Researcher: The target is a Lar family restriction alleviation protein from Acinetobacter, and the binder is an antibody Fv.

Target sequence: MDFQNIIKARQAITDKHGTKKPQLTFGGEMPCPICDKGTLGYQISAVNGHINASCETEECVHWME

Starting heavy and light chains: VH: QVQLVQSGAEVKKPGASVKVSCKASGYISANDFIHWVRQAPGQRLEWMGWILPEYGMTRYSQKFQDRVTITRDTSTTTAYMELSSLRSEDTAVYYCALMRVTDDGYTIDIWGQGTMVTVSS VL: DIVMTQSPDSLAVSLGERATINCKSSQSLLSSNVKKNALAWYQQKPGQPPNLLIYWESTRASGVPDRFSGSGSGTDFTLTISSLQAEDVAVYYCHQLYSSTTTFGGGTKVEIK

Predicted structure:
């Protein structure tokens, strides 16, 4: 897994939603900033602000925090 | 300018644990990582793990994952590395290092002064 | 984990001559997004922490003299010191940052012949 892709995708999520943990756990999606073809789906935890994310494009980017 | 200041030298017995601190004196970004790297006397650099301090996200070297825990205190901009079940071969200098993340990628360009940990009977 | 193999283990070079240090990775370090190899070089002198020389294969860190250059082809990477100076006596490490589990090479000790 290309570490830069995780860093860049994570930063796109925090650019959109900020860096503070949310009041409620929620999911979202955006056009994947890595491959430009797929959708990056993610969830942000209200407990600790941790992000789990995955692009629908195979072998693009995914991580769990 | 950011500096990383580490806690002082430690002498431990086999089977004990050690916790080394790494305090950032200056601004670090929410996107920056703290790496922990050790070096036994006369030996190569050995990566142990990293933390993304803003969020507490960690990754560990497979070699150390059963014995190392990296944590942080966001209120004091301090990261910690705890190594348990110490053995004589854990005698080393332990470094923290800052990986700065920018639009152009990332680099590790700032290192702490190192913390000597000696494990002896 | 990505294995980083440095050669030689040690190198003796006359003052003013070229020093060449090689590093090989067990897989590609090419970031598809950055379009550069995620490889760094550090210099370490006795009793000191490592100092960054080169990052992203060939970009010289601030304050690093022009005599240091990095290059690569495929999984083979090279640090070149074009004209060795006395202050360049040190151990040199390559470091892959392609994977989230990063790894160092074994080091190359550079001495004056």
């Amino acid at each position: 897994m290309d570490f830069q892709n995780i860093i860049k995708a994570r930063q796109a999520i925090t650019d959109k939603h900020g860096t503070k943990k949310p009041q409620l756990t929620f999911g979202g999606e955006m056009p994947c900033p890595i491959c430009d073809k797929g959708t990056l789906g993610y969830q942000i935890s209200a407990v600790n602000g941790h992000i789990n994310a995955s692009c629908e494009t195979e072998e693009c980017v995914h991580w769990m925090e | 300018q950011v500096q990383l200041v580490q806690s002082g030298a430690e002498v431990k017995k086999p089977g004990a644990s050690v916790k080394v601190s790494c305090k950032a004196s200056g601004y670090i970004s929410a996107n920056d990582f703290i790496h922990w790297v050790r070096q036994a006397p006369g030996q190569r650099l050995e990566w142990m793990g990293w933390i993304l301090p803003e969020y507490g996200m960690t990754r560990y070297s497979q070699k150390f994952q059963d014995r190392v825990t990296i944590t942080r205190d966001t209120s004091t901009t301090t990261a910690y590395m705890e190594l348990s079940s110490l053995r004589s071969e854990d005698t080393a200098v332990y470094y923290c290092a800052l990986m700065r993340v920018t639009d152009d990628g990332y680099t590790i360009d700032i290192w702490g002064q190192g913390t000597m940990v000696t494990v002896s009977s | 984990d990505i294995v980083m193999t440095q050669s030689p283990d040690s190198l003796a070079v006359s003052l003013g001559e070229r020093a060449t240090i090689n590093c090989k990775s067990s897989q590609s370090l090419l970031s598809s997004n950055v379009k550069k190899n995620a490889l760094a070089w550090y210099q370490q002198k006795p009793g000191q922490p490592p100092n960054l020389l080169i990052y992203w294969e060939s970009t010289r860190a601030s304050g690093v003299p022009d005599r240091f250059s990095g290059s690569g082809s495929g999984t083979d990477f090279t640090l070149t010191i074009s004209s060795l100076q006395a202050e360049d006596v040190a151990v040199y490490y390559c470091h892959q940052l392609y994977s989230s589990t990063t790894t160092f090479g074994g080091g190359t000790k550079v001495e004056i012949k």

Where is the site?

Modeller: It centres on the target's N-terminal helix, including Phe3, Gln4, Ile7 and Arg10, with Asp2 just before it and His50 and Glu65 nearby. Antibody residues are labelled heavy or light and numbered sequentially along each chain. All structures and binding effects here are computed, not measured.

Researcher: What does light p.Ser31Phe do?

Modeller: It is predicted to impair binding. Light Ser31, in CDR-L1, hydrogen-bonds to target Asp2. With phenylalanine the complex cannot be placed reliably, so crowding is only a possible explanation.

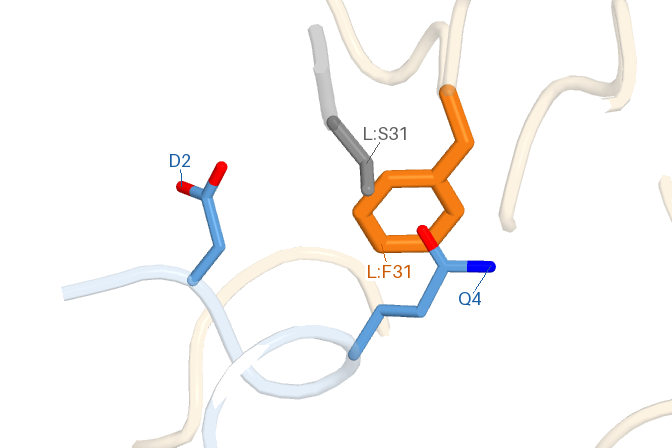
Light p.Ser31Phe near target Asp2 and Gln4, with the old side chain gray, the new one orange and target residues blue. Dashes in these pictures mark polar contacts in a single prediction; only those that persist from model to model count as bonds in the text.

Researcher: And heavy p.Phe33Gly + light p.Ser31Gly?

Modeller: Predicted binding is about level with the start. Heavy position 33, in CDR-H1, loses its packing against target Phe3 and Ile7, and light Gly31 only grazes Asp2. New hydrogen bonds from heavy Asn31 to target Arg10 and Thr14 may compensate.

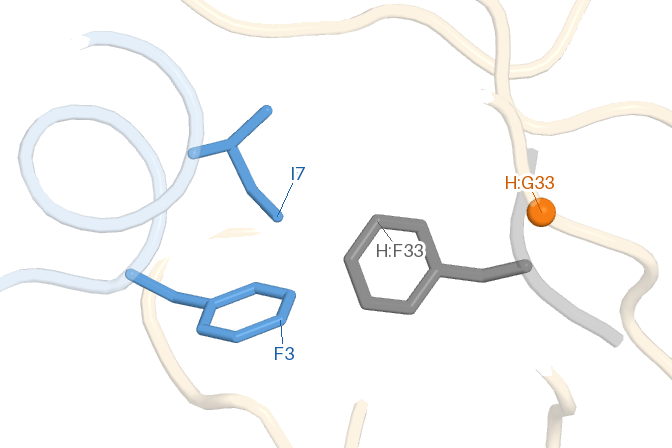
Heavy p.Phe33Gly beside target Phe3 and Ile7.

Researcher: What about heavy p.Asn31His + p.Phe33Pro?

Modeller: A predicted loss. Originally, heavy Asn31 brushes target Gln11 and Thr14 while heavy Phe33 covers Phe3 and Ile7. The new arrangement is uncertain, and neither mutation can be blamed alone.

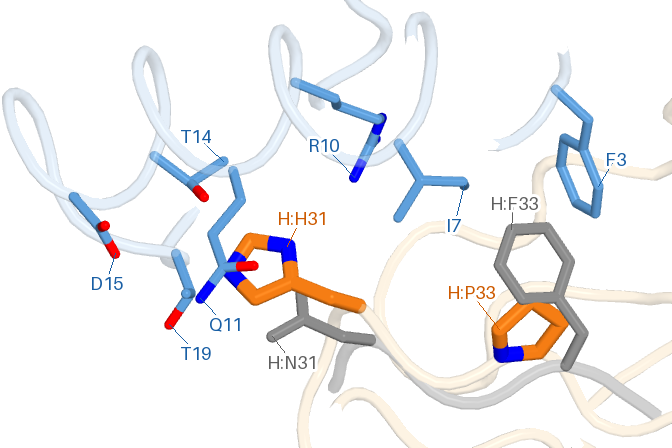
Heavy p.Asn31His + p.Phe33Pro near target Phe3, Ile7, Gln11 and Thr14.

Researcher: How does light p.Ser100Ile fare?

Modeller: Predicted binding hardly changes. Both side chains rest against target Phe3 from CDR-L3, so the added bulk finds no new partner.

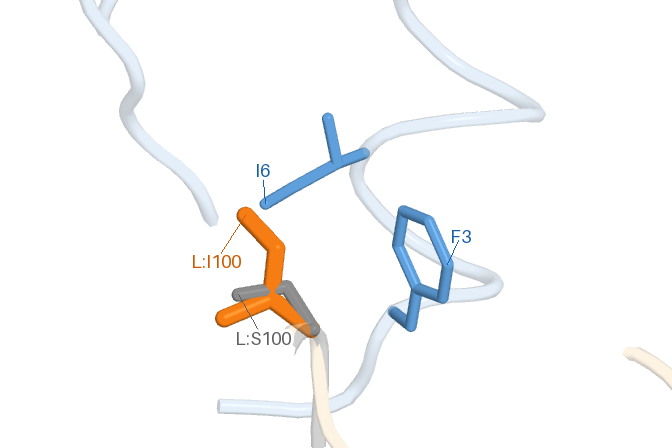
Light p.Ser100Ile beside target Phe3 and Ile6.

Researcher: And heavy p.Gly56Val?

Modeller: It is predicted to be neutral. Either residue at this CDR-H2 position only skims target His50.

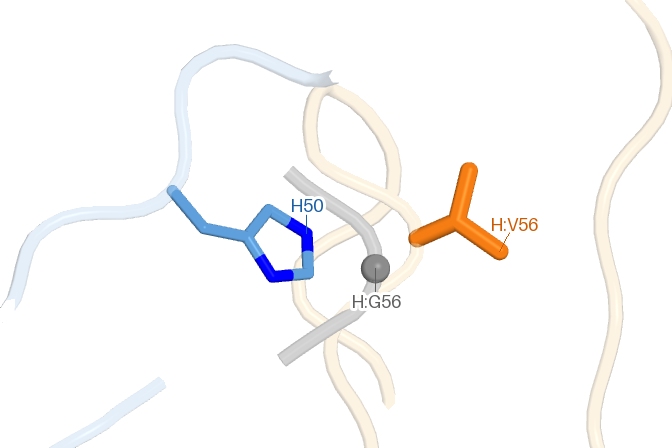
Heavy p.Gly56Val near target His50.

Researcher: What happens with heavy p.Gly105Ser?

Modeller: There is no clear predicted change, so the start remains the running best. A faint CDR-H3 contact with target Gln4 fades and heavy Tyr106 leaves Phe3, while heavy Asn31 and Tyr55 gain contacts elsewhere.

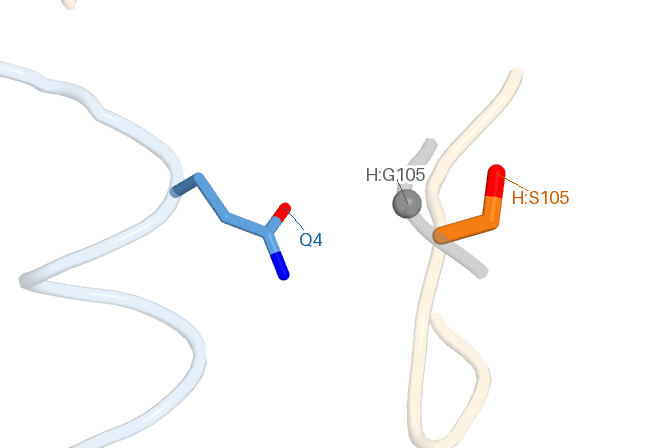
Heavy p.Gly105Ser near target Gln4.

Researcher: And light p.Trp56Phe?

Modeller: This is predicted to improve binding and becomes the running best. The CDR-L2 tryptophan has no consistent target contact, whereas phenylalanine packs against Gln4, perhaps because the smaller ring fits more easily. Heavy Asn31 also gains hydrogen bonds to target Arg10 and Thr14, though some heavy-chain packing against Phe3 and Arg10 goes.

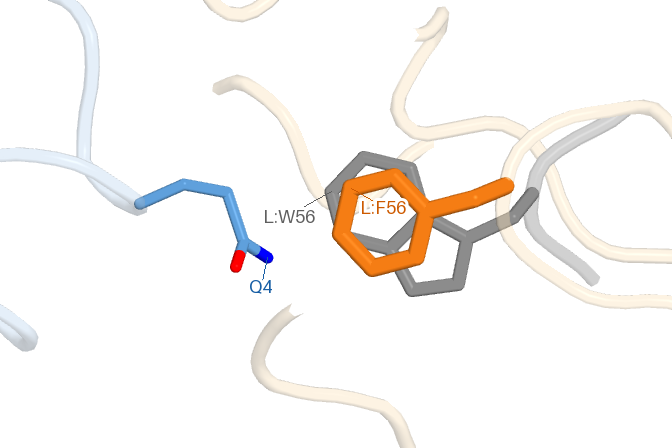
Light p.Trp56Phe beside target Gln4.

Researcher: On that design, what does heavy p.Phe33Tyr do?

Modeller: Predicted binding stays much the same. Both rings cover target Phe3 and Ile7, and the added hydroxyl finds no target partner.

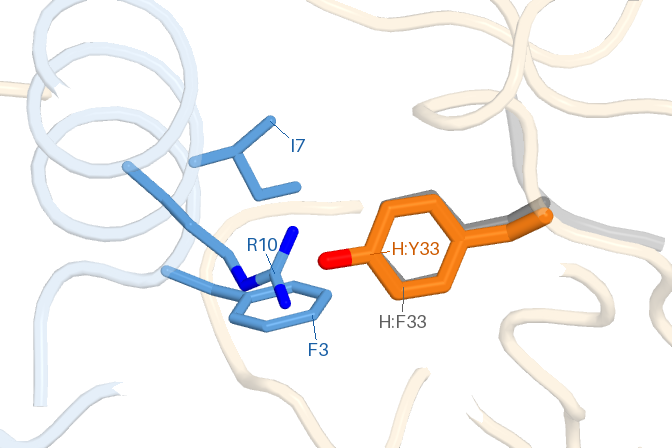
Heavy p.Phe33Tyr near target Phe3, Ile7 and Arg10.

Researcher: And heavy p.Leu52Lys?

Modeller: A large predicted loss. Heavy Leu52, in CDR-H2, lightly touches target Arg10. A positive charge there could repel the arginine, but no dependable structure shows this.

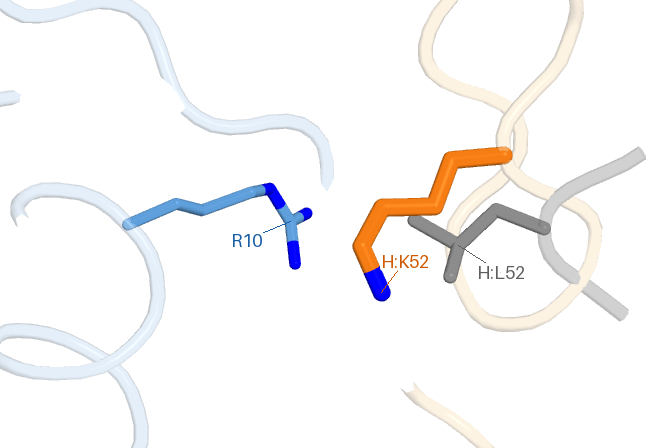
Heavy p.Leu52Lys beside target Arg10.

Researcher: What about light p.Tyr98Trp?

Modeller: It makes little predicted difference. This CDR-L3 residue still packs against target Asp2 and now reaches Met1. Its hydrogen bond with Phe3 runs backbone to backbone, so either aromatic residue can supply it.

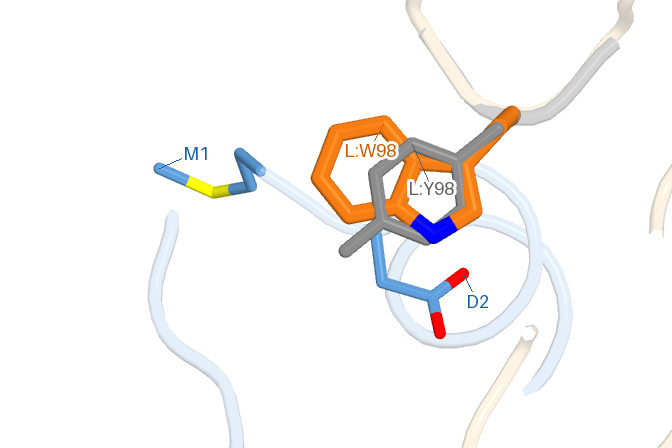
Light p.Tyr98Trp near target Met1 and Asp2.

Researcher: How does heavy p.Gly105Ser fare with light Phe56 in place?

Modeller: Here it is predicted to impair binding. The faint contact with target Gln4 again disappears, and neighbouring heavy Tyr106 loses hydrogen bonds to Gln4 and Gln11. Glycine may permit a loop shape that matters more in this background.

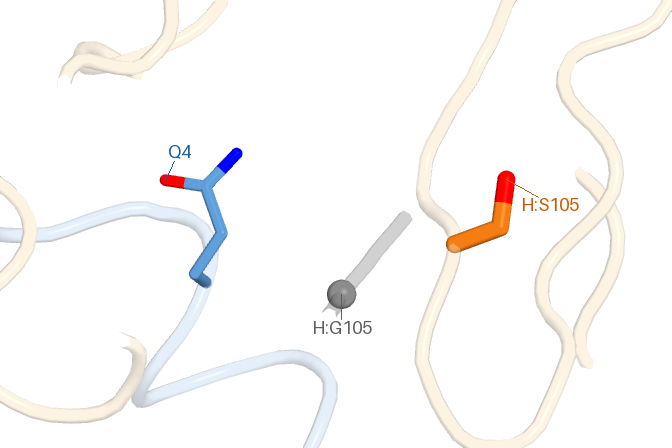
Heavy p.Gly105Ser beside target Gln4.

Researcher: And light p.Leu30Phe?

Modeller: The prediction is essentially unchanged. Both CDR-L1 side chains remain peripheral, scarcely reaching target Asp2.

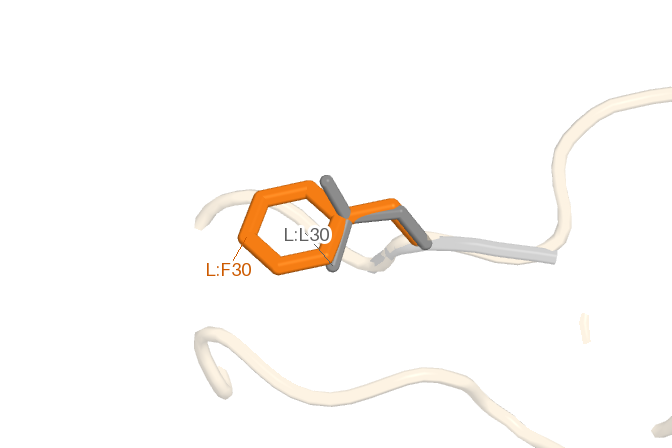
Light p.Leu30Phe, with no target residue close enough to draw.

Researcher: What about light p.Phe56Trp + p.Ser100Leu?

Modeller: Together they give a predicted loss. Light Leu100 reaches target Ile6 as well as Phe3, and the restored tryptophan contacts Gln4, but heavy Tyr106 loses its hydrogen bonds to Gln4 and Gln11. Undoing the earlier gain may contribute, though leucine's effect is not isolated.

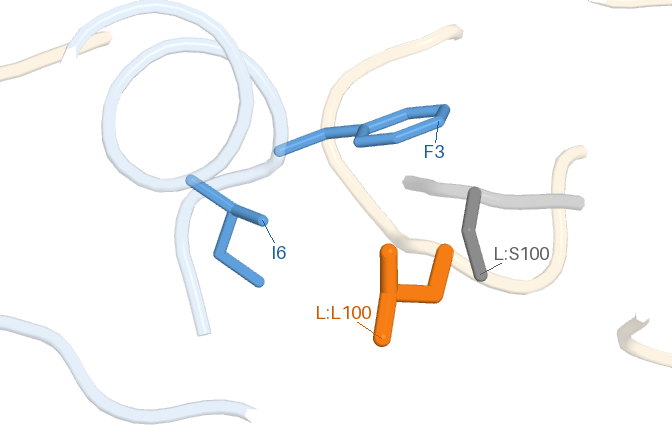
Light p.Ser100Leu beside target Phe3 and Ile6.

Researcher: And heavy p.Met57Ser?

Modeller: A predicted gain, carried forward in the running best. In CDR-H2, methionine merely lies against target Glu65, while serine hydrogen-bonds to it. A small hydroxyl probably suits that acidic residue better. Heavy Leu52 also regains its packing against target Arg10.

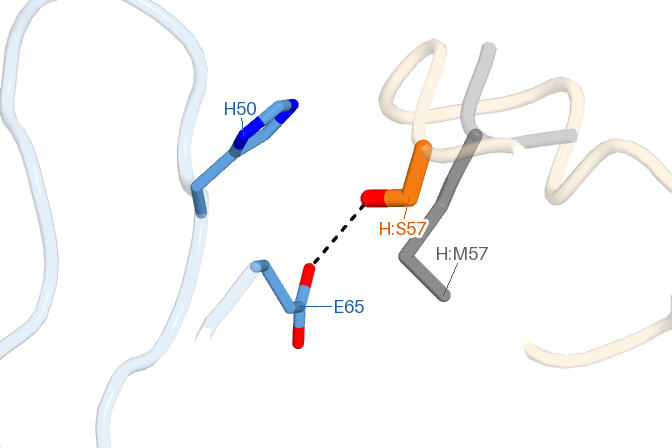
Heavy p.Met57Ser near target His50 and Glu65.

Researcher: What does heavy p.Leu52Ala + p.Tyr55His do?

Modeller: It is predicted to impair binding severely. Both original residues pack against target Arg10, and heavy Tyr55 also contacts Gly49 and hydrogen-bonds to His50 and the Thr19 backbone. Smaller side chains may dismantle this patch, but the resulting structure is uncertain and their effects cannot be separated.

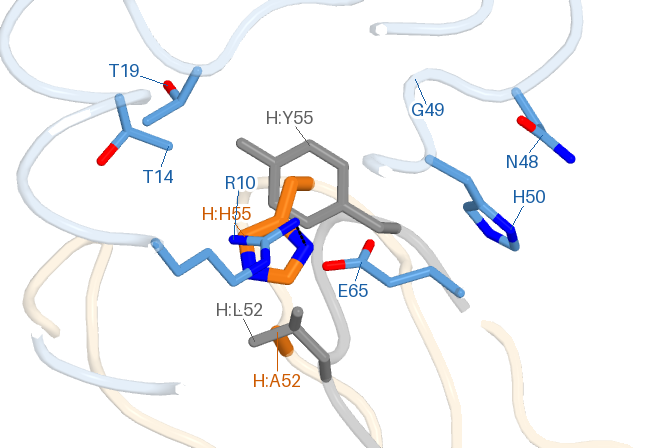
Heavy p.Leu52Ala + p.Tyr55His near target Arg10, Thr19, Gly49 and His50.

Researcher: And light p.Asn33Leu?

Modeller: That brings a predicted loss. Leucine preserves this CDR-L1 position's backbone hydrogen bond to target Asn5 and its packing against Lys8 and Ile34. It cannot make asparagine's hydrogen bonds to Lys8 and the Ile34 backbone, suggesting that a polar side chain matters here.

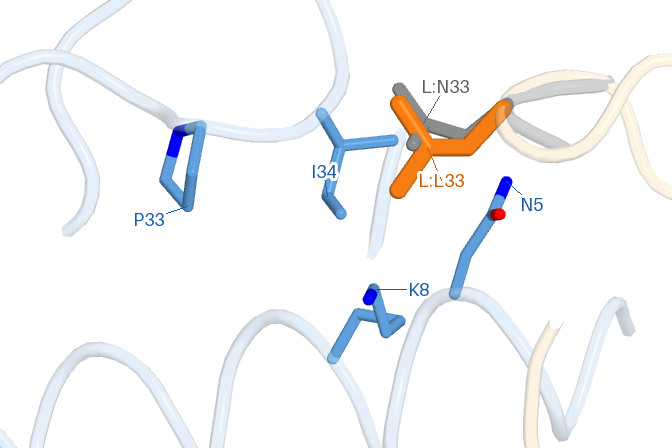
Light p.Asn33Leu near target Asn5, Lys8 and Ile34.

Researcher: What about light p.Asn33Ser + p.Ser100Met?

Modeller: The pair is predicted to improve binding and joins the running best. Light Ser33 gives up asparagine's bonds to target Lys8 and Ile34 but adds a side-chain hydrogen bond to Asn5. Light Met100, flexible and nonpolar, extends the packing from Phe3 to Ile6. Either mutation, or both, could be responsible.

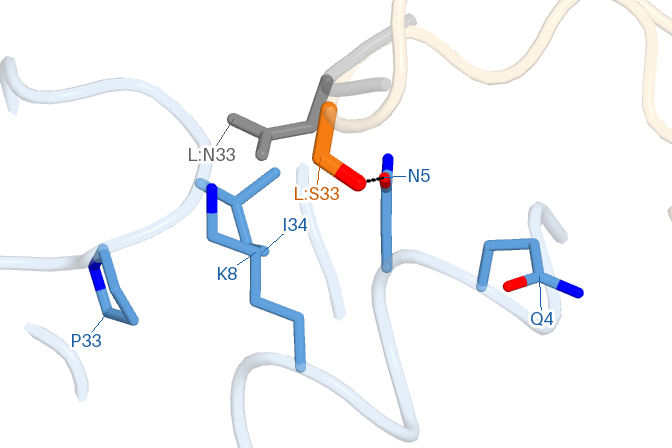
Light p.Asn33Ser near target Gln4, Asn5, Lys8 and Ile34.

Researcher: And heavy p.Phe33Ile?

Modeller: It gives a predicted gain and is kept. Isoleucine covers target Phe3 and Ile7 as phenylalanine does, and heavy Asn31 gains packing against Arg10. The branched side chain may fit better, though such similar contacts do not fully explain the result.

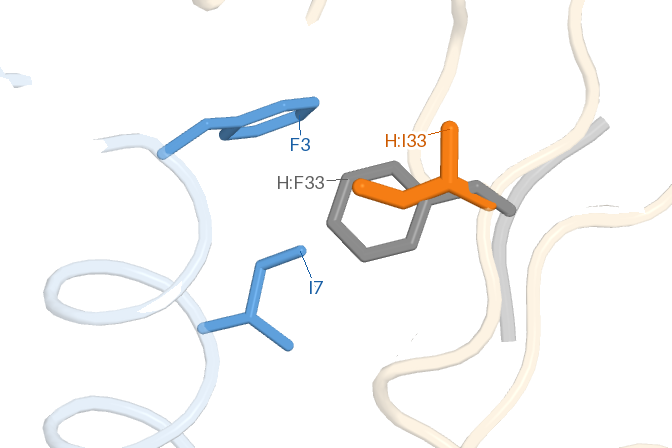
Heavy p.Phe33Ile beside target Phe3 and Ile7.

Researcher: Which design is best overall?

Modeller: The one carrying heavy p.Phe33Ile + p.Met57Ser and light p.Asn33Ser + p.Trp56Phe + p.Ser100Met. It shows a large predicted gain over the start, with a confidently modelled interface.

Its sequence: VH: QVQLVQSGAEVKKPGASVKVSCKASGYISANDIIHWVRQAPGQRLEWMGWILPEYGSTRYSQKFQDRVTITRDTSTTTAYMELSSLRSEDTAVYYCALMRVTDDGYTIDIWGQGTMVTVSS VL: DIVMTQSPDSLAVSLGERATINCKSSQSLLSSSVKKNALAWYQQKPGQPPNLLIYFESTRASGVPDRFSGSGSGTDFTLTISSLQAEDVAVYYCHQLYSMTTTFGGGTKVEIK

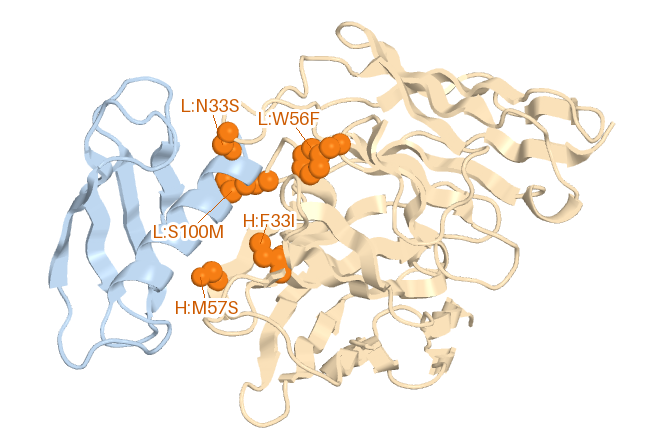
The whole final complex, with the target pale blue, the binder pale orange and side chains that differ from the start as orange spheres.

Researcher: So what does this target want from a binder?

Modeller: The predictions favor nonpolar cover for target Phe3, Ile6 and Ile7, supplied by heavy Ile33, Trp50 and Met99 and light Met100. They prefer phenylalanine to tryptophan at light 56, beside target Gln4, and favor keeping heavy Leu52 and Tyr55 against Arg10.

Around that packing they favor small hydrogen-bonding residues: light Ser31 for target Asp2, light Ser33 for Asn5, heavy Ser57 for His50 and Glu65, and heavy Asn31 for Arg10, Gln11 and Thr14. Light Tyr98 and heavy Tyr106 add backbone hydrogen bonds to the helix.

They disfavor a bulky ring at light 31, leucine at light 33, lysine at heavy 52 and, with light Phe56 present, serine at heavy 105. They also argue against shrinking heavy 52 and 55 together, or pairing histidine at heavy 31 with proline at heavy 33.